# Editing a minibinder against a DUF6916 protein

The target is a DUF6916 domain-containing protein from Actinomycetota, and the sequence used here may be a single domain of it.

Target sequence: MTLDLATAAAADFTPHLETPFTASMPAGDDFRLTLVDVCRGAGGPTREQFTLTFAGGPNPPVRQRILRLDHESLGGLDLFLVPIGPGVDGRQRYEAVFA

Starting minibinder, 63 residues: SLDGIDFEKARKLVREKGTKWQKRIVERAERFVEAIKEGENKEPNPQAILAYKAALEIVKELQ

Co-folded model of the target and the binder:
């Protein structure tokens, strides 16, 4: 099953809060990320706006880039993730914006 | 290439006039363009491209 990123909504992700995603890239080891937040924003002219926040991964963080995320229910997703620094629990945080 | 936004001007506009969401969208669009310039992301990505287009519309609205 492949989610269409051009039309995805926050509701497609909220059932998967606190579940693991396996992150991979052409060079480097795979690593685990956990979806820890789905934050809804104002709607845009074409779609709902929201962000996903993931926690985990290596220290130091991976630079901003497209990562392949694989999830048991959602399948494979290519998301541009931006490292936004560690959270209160010390785990690195990454954000993807949908707008 | 995604070089349609003057990010120095865009940052000033969203700082002065933007909502929290508008600031976030513009900031992340800048990160996306930086990543492309560094050669990290060469292929179109719908999530990132649409977020970049949203940033462009925000700049048009606030100027």
């Amino acid at each position: 099953m492949t989610l269409d990123l051009a039309t995805a909504a926050a509701a497609d992700f909220t059932p998967h809060l606190e579940t693991p995603f396996t992150a991979s890239m052409p060079a480097g080891d795979d690593f685990r990320l956990t979806l820890v937040d789905v934050c809804r924003g104002a709607g845009g002219p074409t779609r709902e706006q929201f962000t996903l926040t993931f926690a985990g991964g290596p220290n130091p963080p991976v630079r901003q880039r497209i990562l392949r995320l694989d999830h048991e229910s959602l399948g494979g997703l290519d998301l541009f993730l931006v490292p936004i620094g560690p959270g209160v629990d010390g785990r690195q945080r990454y954000e993807a914006v949908f707008a | 290439s995604l070089d349609g936004i003057d990010f120095e001007k865009a940052r000033k506009l969203v700082r002065e006039k933007g909502t929290k969401w508008q600031k976030r969208i513009v900031e992340r669009a800048e990160r996306f363009v930086e990543a492309i310039k560094e050669g990290e992301n060469k292929e179109p990505n719908p999530q990132a491209i649409l977020a970049y287009k949203a940033a462009l519309e925000i700049v048009k609205e606030l100027q």

The site lies mostly on the target's strands. Its hydrophobic residues include I66, L79, F80, V82 and V97, accompanied by polar T51 and acidic D78 and E95. Target loops add L5, A6, G41, R47, R63 and Q64. The binder meets this surface with helix 2, helix 3 and the loop between them.

All structures and binding changes here are a model's predictions, not measurements. Each mutant is made from, and compared with, the best design so far, called the incumbent. Residues below belong to the binder unless marked as the target's.

## W21Y + E34R

What happens when helix 2 takes a smaller aromatic ring and a charge reversal?

Prediction: The mutant is far less likely to bind, by the model. W21 rests against target G41, Q49, F50 and T51, whereas tyrosine keeps G41 and shifts toward target C39 and the R40 backbone. Arginine at 34 loses glutamate's hydrogen bond to target Q64. Either change could be responsible, and the starting design remains the incumbent.

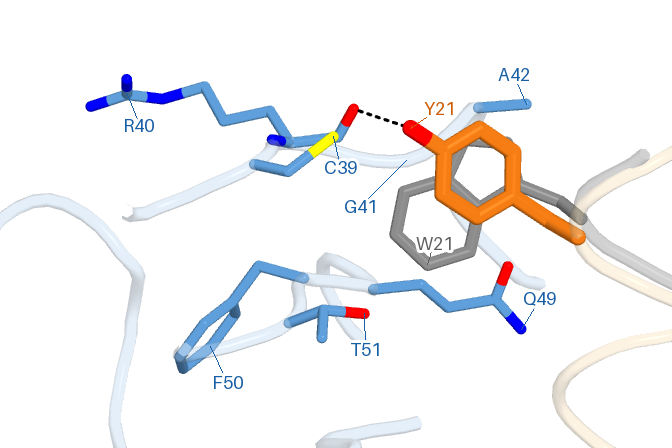
W21Y near target C39, R40, G41 and T51, with the old side chain gray, the new one orange and target residues blue. Only one of the repeated predictions is pictured each time, with dashes for its possible hydrogen bonds; the discussion ignores those that don't recur across predictions.

## R28S + L50Q

How do serine in helix 2 and glutamine in helix 3 fare together?

Prediction: The pair is predicted to be beneficial. Like leucine, Q50 touches target A6, but its amide also hydrogen bonds to that residue's backbone and to target R47. S28 stays against target V97 while giving up arginine's contact with target V82 and salt bridge to E95. Nearby, R24 gains a hydrogen bond to target T51, and I25 reaches target A99. The new polar contacts may help, though neither edit is tested alone. This mutant becomes the incumbent.

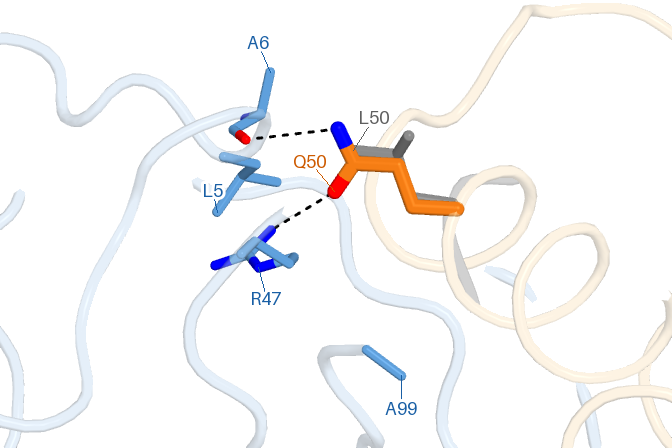
L50Q beside target L5, A6, R47 and A99.

## F32L + A48W

What if position 32 in helix 2 shrinks while position 48 in helix 3 grows?

Prediction: The model finds binding much less likely. Both positions still touch target F80, but loop residues E40 and N45 lose their contacts with target I66. The bulky tryptophan, or the loss of the phenylalanine ring, may shift the loop. Neither edit is kept.

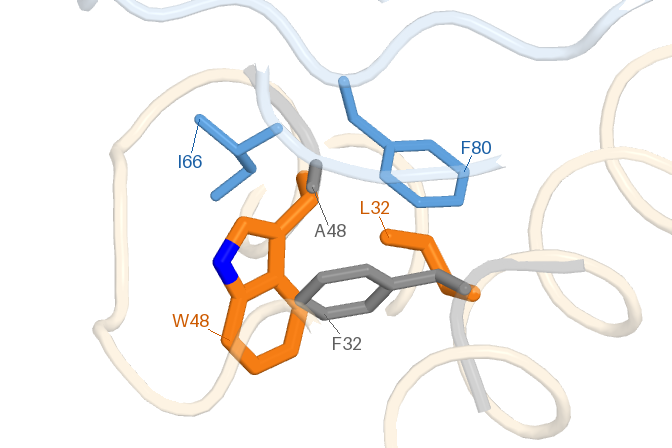
F32L + A48W with target I66 and F80.

## N45D + Q47N

What comes of an acid in the loop and a shorter amide in helix 3?

Prediction: This combination is predicted to be strongly deleterious. In the incumbent, N45 hydrogen bonds to the target backbone at D78, and Q47 does so at F80 and V97. The model cannot place the mutant reliably, so its contacts are unknown. Repulsion between D45 and target D78 is plausible but only a guess. The incumbent stays.

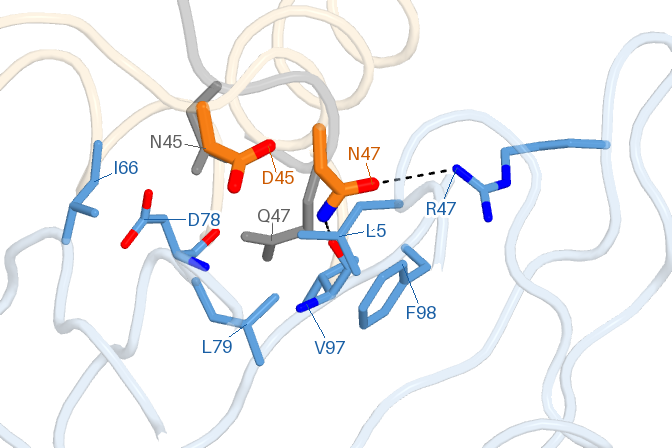
N45D + Q47N with target I66, D78, L79, V97 and F98.

## R31A + N45F

How does the binder respond to alanine in helix 2 and phenylalanine in the loop?

Prediction: It is less likely to bind, by the model. A31 still touches target Q64, F80 and V82, and a backbone hydrogen bond to Q64 replaces the side-chain one. F45 lies against target I66 and D78 but cannot make asparagine's hydrogen bond. Lost side-chain bonding may contribute, although the two effects cannot be separated. Both edits are dropped.

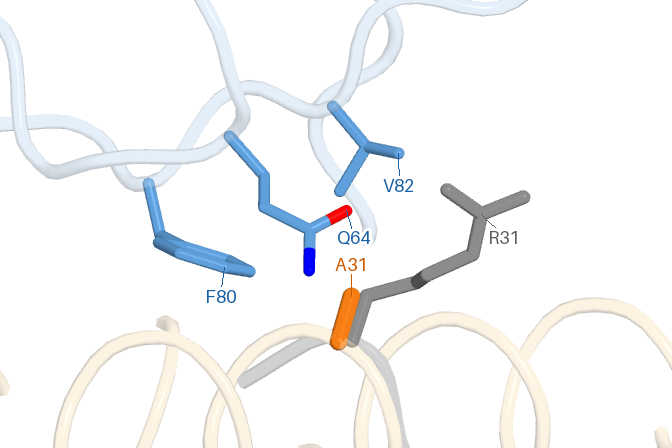
R31A beside target Q64, F80 and V82.

## E38Q

Does the charge at position 38 in helix 2 matter?

Prediction: Removing it is predicted to be neutral. Glutamine loses the salt bridge to target R63, but E40 forms one with the same arginine, which may compensate. The incumbent keeps E38.

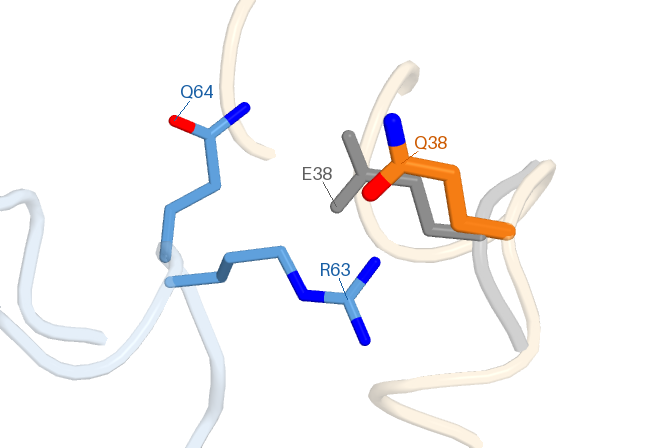
E38Q near target R63 and Q64.

## E34P

What does proline do at position 34 of helix 2?

Prediction: Binding becomes far less likely in the model. The hydrogen bond to target Q64 disappears, and E40 loses its hold on target I66. Proline lacks the backbone NH that a helix needs for its internal hydrogen bonds, so it probably distorts helix 2 and the loop beyond. The edit is discarded.

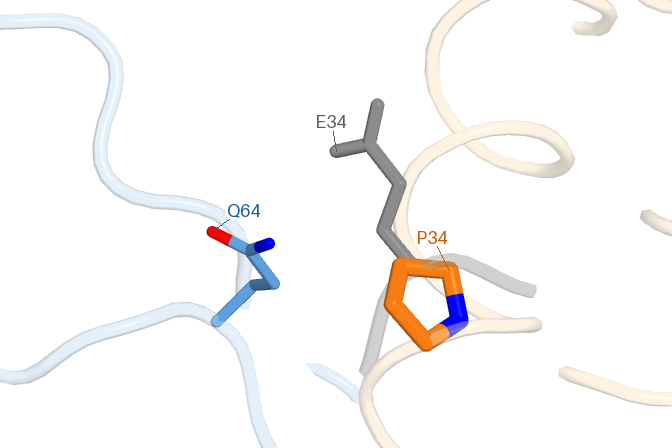
E34P next to target Q64.

## R31W + Q50D

What follows from tryptophan in helix 2 and aspartate in helix 3?

Prediction: The model rates the pair as deleterious. W31 covers target Q64, F80 and V82 without arginine's hydrogen bond to Q64, and E34 loses its own bond to that residue. D50 forms a salt bridge with target R47 but leaves target A6. The new charge pairing apparently does not repay these losses, and the incumbent stands.

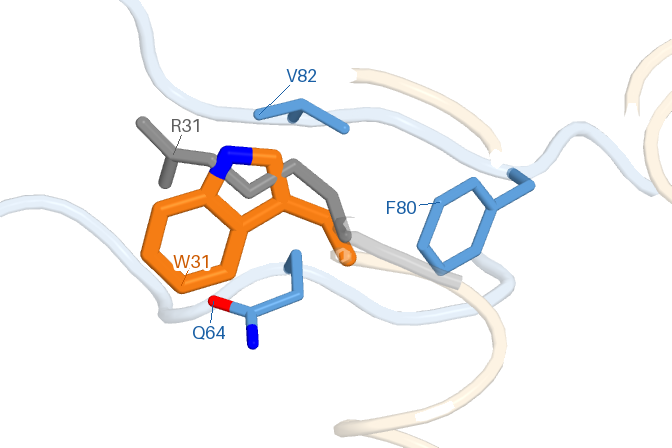
R31W with target Q64, F80 and V82.

## N45P

How does proline fare at position 45 in the loop?

Prediction: This mutant is more likely to bind, by the model. Proline gives up the hydrogen bond to the target's D78 backbone and nestles against target I66, D78 and L79, while K42 also comes to touch I66. Just ahead of helix 3, its ring may steady the loop and supply a nonpolar surface that suits the target's isoleucine and leucine. N45P joins the incumbent.

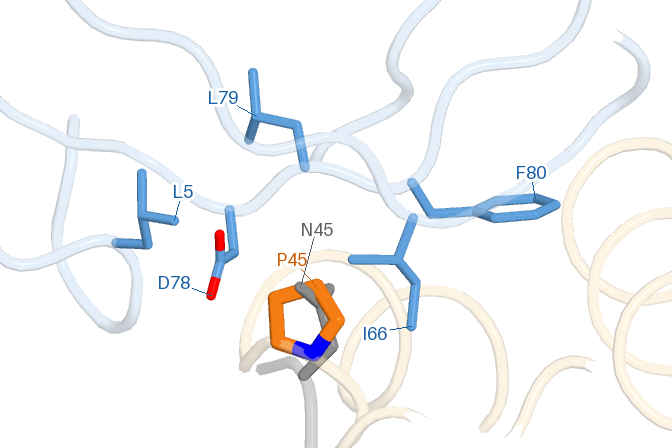
N45P among target I66, D78, L79 and F80.

## W21T + P45K

What happens with threonine in helix 2 and lysine in the loop?

Prediction: Together they are predicted to be deleterious. Of tryptophan's broad footprint, T21 retains only target G41. K45 gains a salt bridge to target D78 but loses target L79, and E40 parts from target I66. Reduced packing at either position could explain the result. Neither edit carries forward.

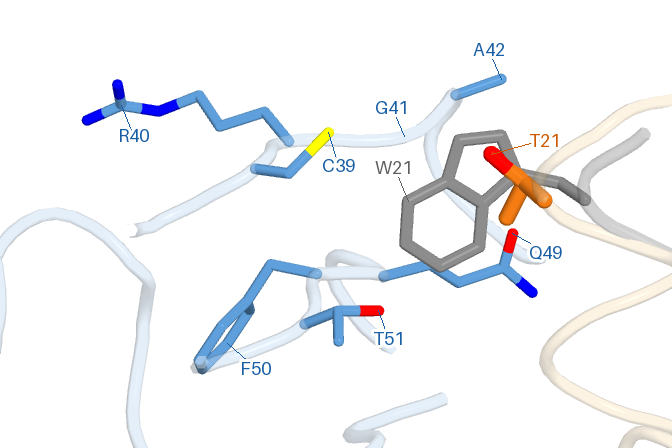
W21T near target R40, G41, Q49, F50 and T51.

## S28Y + P45N

What if helix 2 gains a tyrosine while the loop returns to asparagine?

Prediction: Binding is about equally likely, by the model. Serine touches only target V97, whereas Y28 also reaches target F80, V82 and A96 and hydrogen bonds to the F80 and V97 backbone. N45 recovers its bond to target D78 but leaves target L79. Because P45N undoes a favorable edit, tyrosine may be offsetting that cost. The incumbent is unchanged.

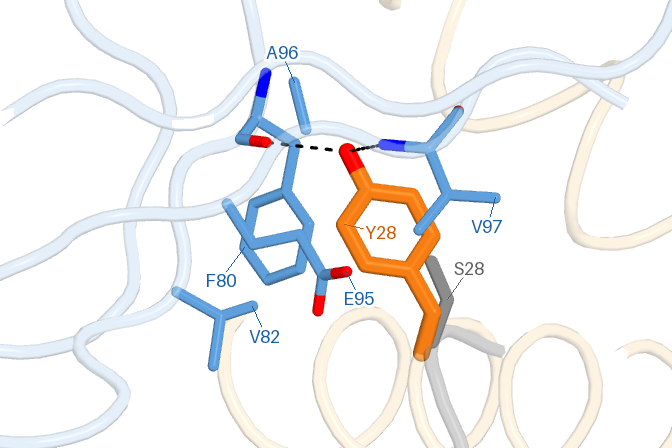
S28Y with target F80, V82, A96 and V97.

## P46V

Does swapping proline for valine at the start of helix 3 make a difference?

Prediction: The swap is predicted to be neutral. Both residues sit against target L5 and A6, suggesting that either compact, nonpolar side chain serves here. P46 stays.

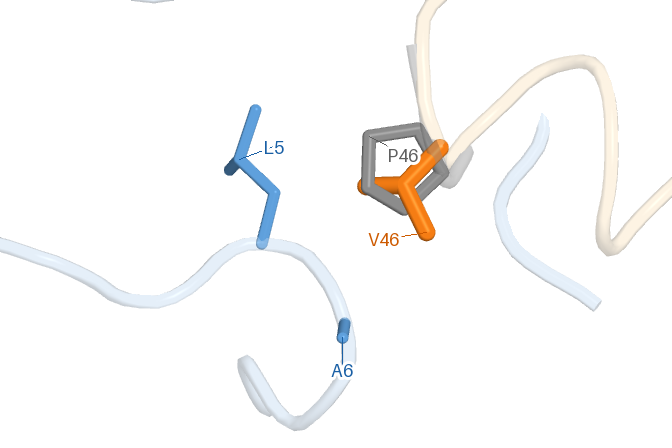
P46V beside target L5 and A6.

## E38R

What does a positive charge do at position 38 in helix 2?

Prediction: The modelled likelihood of binding hardly moves. In this incumbent, E38 only grazes target R63 and Q64. Arginine settles against target R63 despite their like charges, perhaps because flexible side chains and surrounding water soften the repulsion. The edit is not adopted.

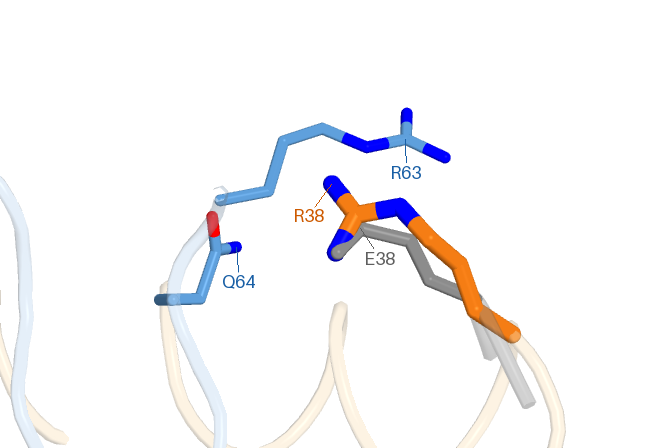
E38R near target R63 and Q64.

## I25V + Q47N

What is the effect of trimming side chains in both helix 2 and helix 3?

Prediction: The model calls this neutral. V25 preserves isoleucine's contact with target A99, and N47 still hydrogen bonds to the target backbone at F80 and V97, though it loses target L79. W21 also shifts, gaining a hydrogen bond to target Q49. The shorter residues seem to reach far enough in this setting, but the incumbent is retained.

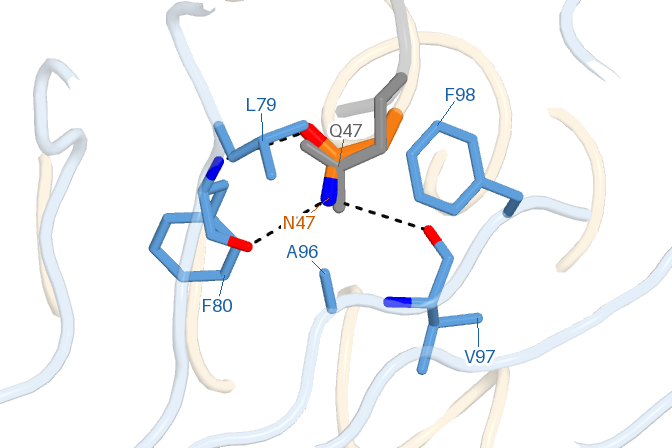
Q47N with target L79, F80, V97 and F98.

## W21K + R31A

How does helix 2 do with lysine at 21 and alanine at 31?

Prediction: The mutant is about as likely to bind as the incumbent, by the model. K21 loses much of tryptophan's packing, but touches target G41 and hydrogen bonds to the target's R40 backbone. A31 keeps arginine's contacts with target Q64, F80 and V82. The contacts do not fully explain why losing the ring is tolerated here. Neither edit is taken up.

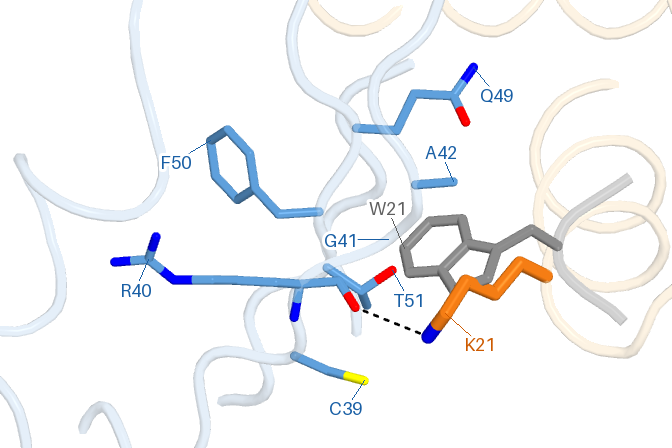
W21K near target R40, G41, Q49 and T51.

## R24K + A51L

What comes of lysine in helix 2 paired with leucine in helix 3?

Prediction: These edits are predicted to be beneficial. K24 keeps the salt bridge to target E95 and the contact with target T51, losing the hydrogen bond there but reaching target V97. L51 also rests on V97, which alanine only brushes. Better burial of this valine is a reasonable explanation, with neither edit isolated. The mutant becomes the incumbent.

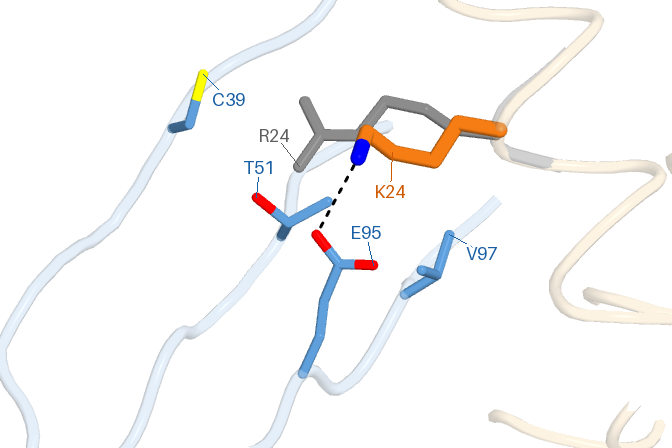
R24K among target T51, E95 and V97.

## W21F + Q47N

What if a smaller ring in helix 2 accompanies the shorter amide in helix 3?

Prediction: By the model, binding is less likely. F21 touches the same target residues as tryptophan, but this time N47 loses the hydrogen bonds to the target backbone at F80 and V97. K24 also slips off target V97, and P45 off target L79. The missing bonds are a plausible cause, though W21F may contribute. The incumbent holds.

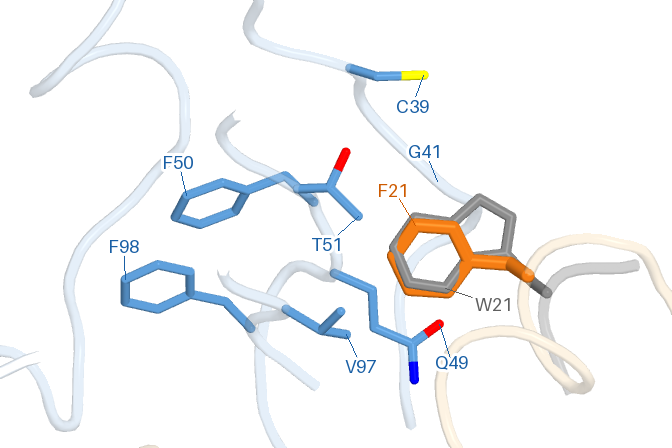
W21F with target G41, Q49, F50 and T51.

## E38Q

Does neutralizing position 38 in helix 2 matter in the current incumbent?

Prediction: Once again the edit is predicted to be neutral. The salt bridge to target R63 gives way to a glancing contact, with no replacement elsewhere, so it probably contributes little. E38 remains.

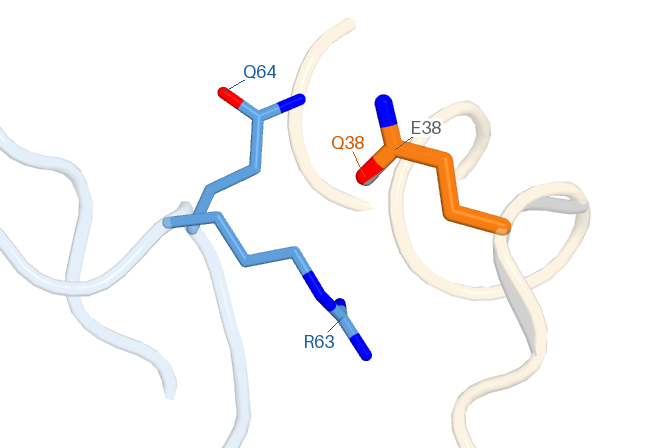
E38Q beside target R63 and Q64.

## E27K

What does reversing the charge at position 27 in helix 2 do?

Prediction: The model sees essentially no change in the likelihood of binding. Neither glutamate nor lysine makes lasting contact with the target, which fits that result. The edit is left out.

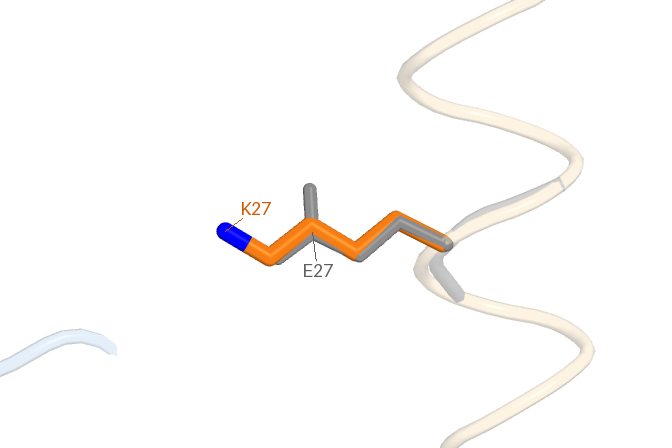
E27K, with no target residue close enough to be drawn.

## What this target wants from a binder

The best design overall carries R24K + R28S + N45P + L50Q + A51L. By the model, it is far more likely to bind than the starting design, and its interface is predicted with confidence.

Final sequence: SLDGIDFEKARKLVREKGTKWQKKIVESAERFVEAIKEGENKEPPPQAIQLYKAALEIVKELQ

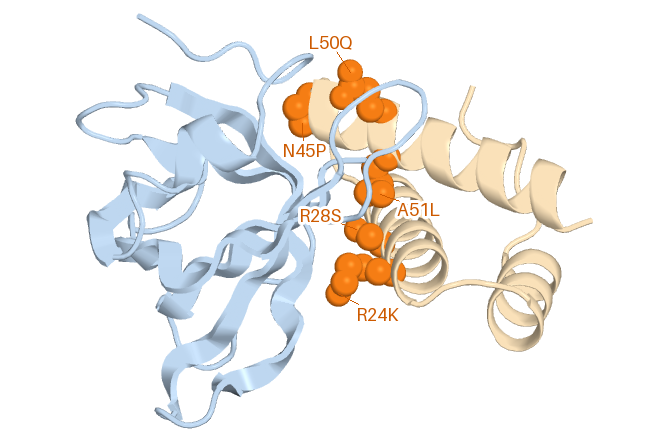
The final complex, with the target pale blue, the binder pale orange and side chains that differ from the start as orange spheres.

The predictions favor nonpolar cover for the target's hydrophobic strands. F32 and A35 meet target F80, while L51 and the stem of K24 meet target V97, with the lysine's charge paired to target E95. Proline at 45, against target I66 and L79, is the only predicted gain traced to a single edit.

They also favor polar side chains that reach the target's backbone and loops: glutamine at 47 for target F80 and V97, glutamine at 50 for target A6 and R47, and glutamate at 34 for target Q64. Asparagine at 47 makes its bonds less dependably. Tryptophan is the best-supported choice at 21, over target G41 and Q49 to T51, although lysine is tolerated alongside R31A. Position 28 appears to accept serine or tyrosine, and positions 27, 38 and 46 tolerate the alternatives tried.

The predictions argue against proline within helix 2 at 34, and against the pairs F32L + A48W, W21Y + E34R and N45D + Q47N. They also give no reason to pursue salt bridges to target R47 or D78 at the expense of existing packing and hydrogen bonds.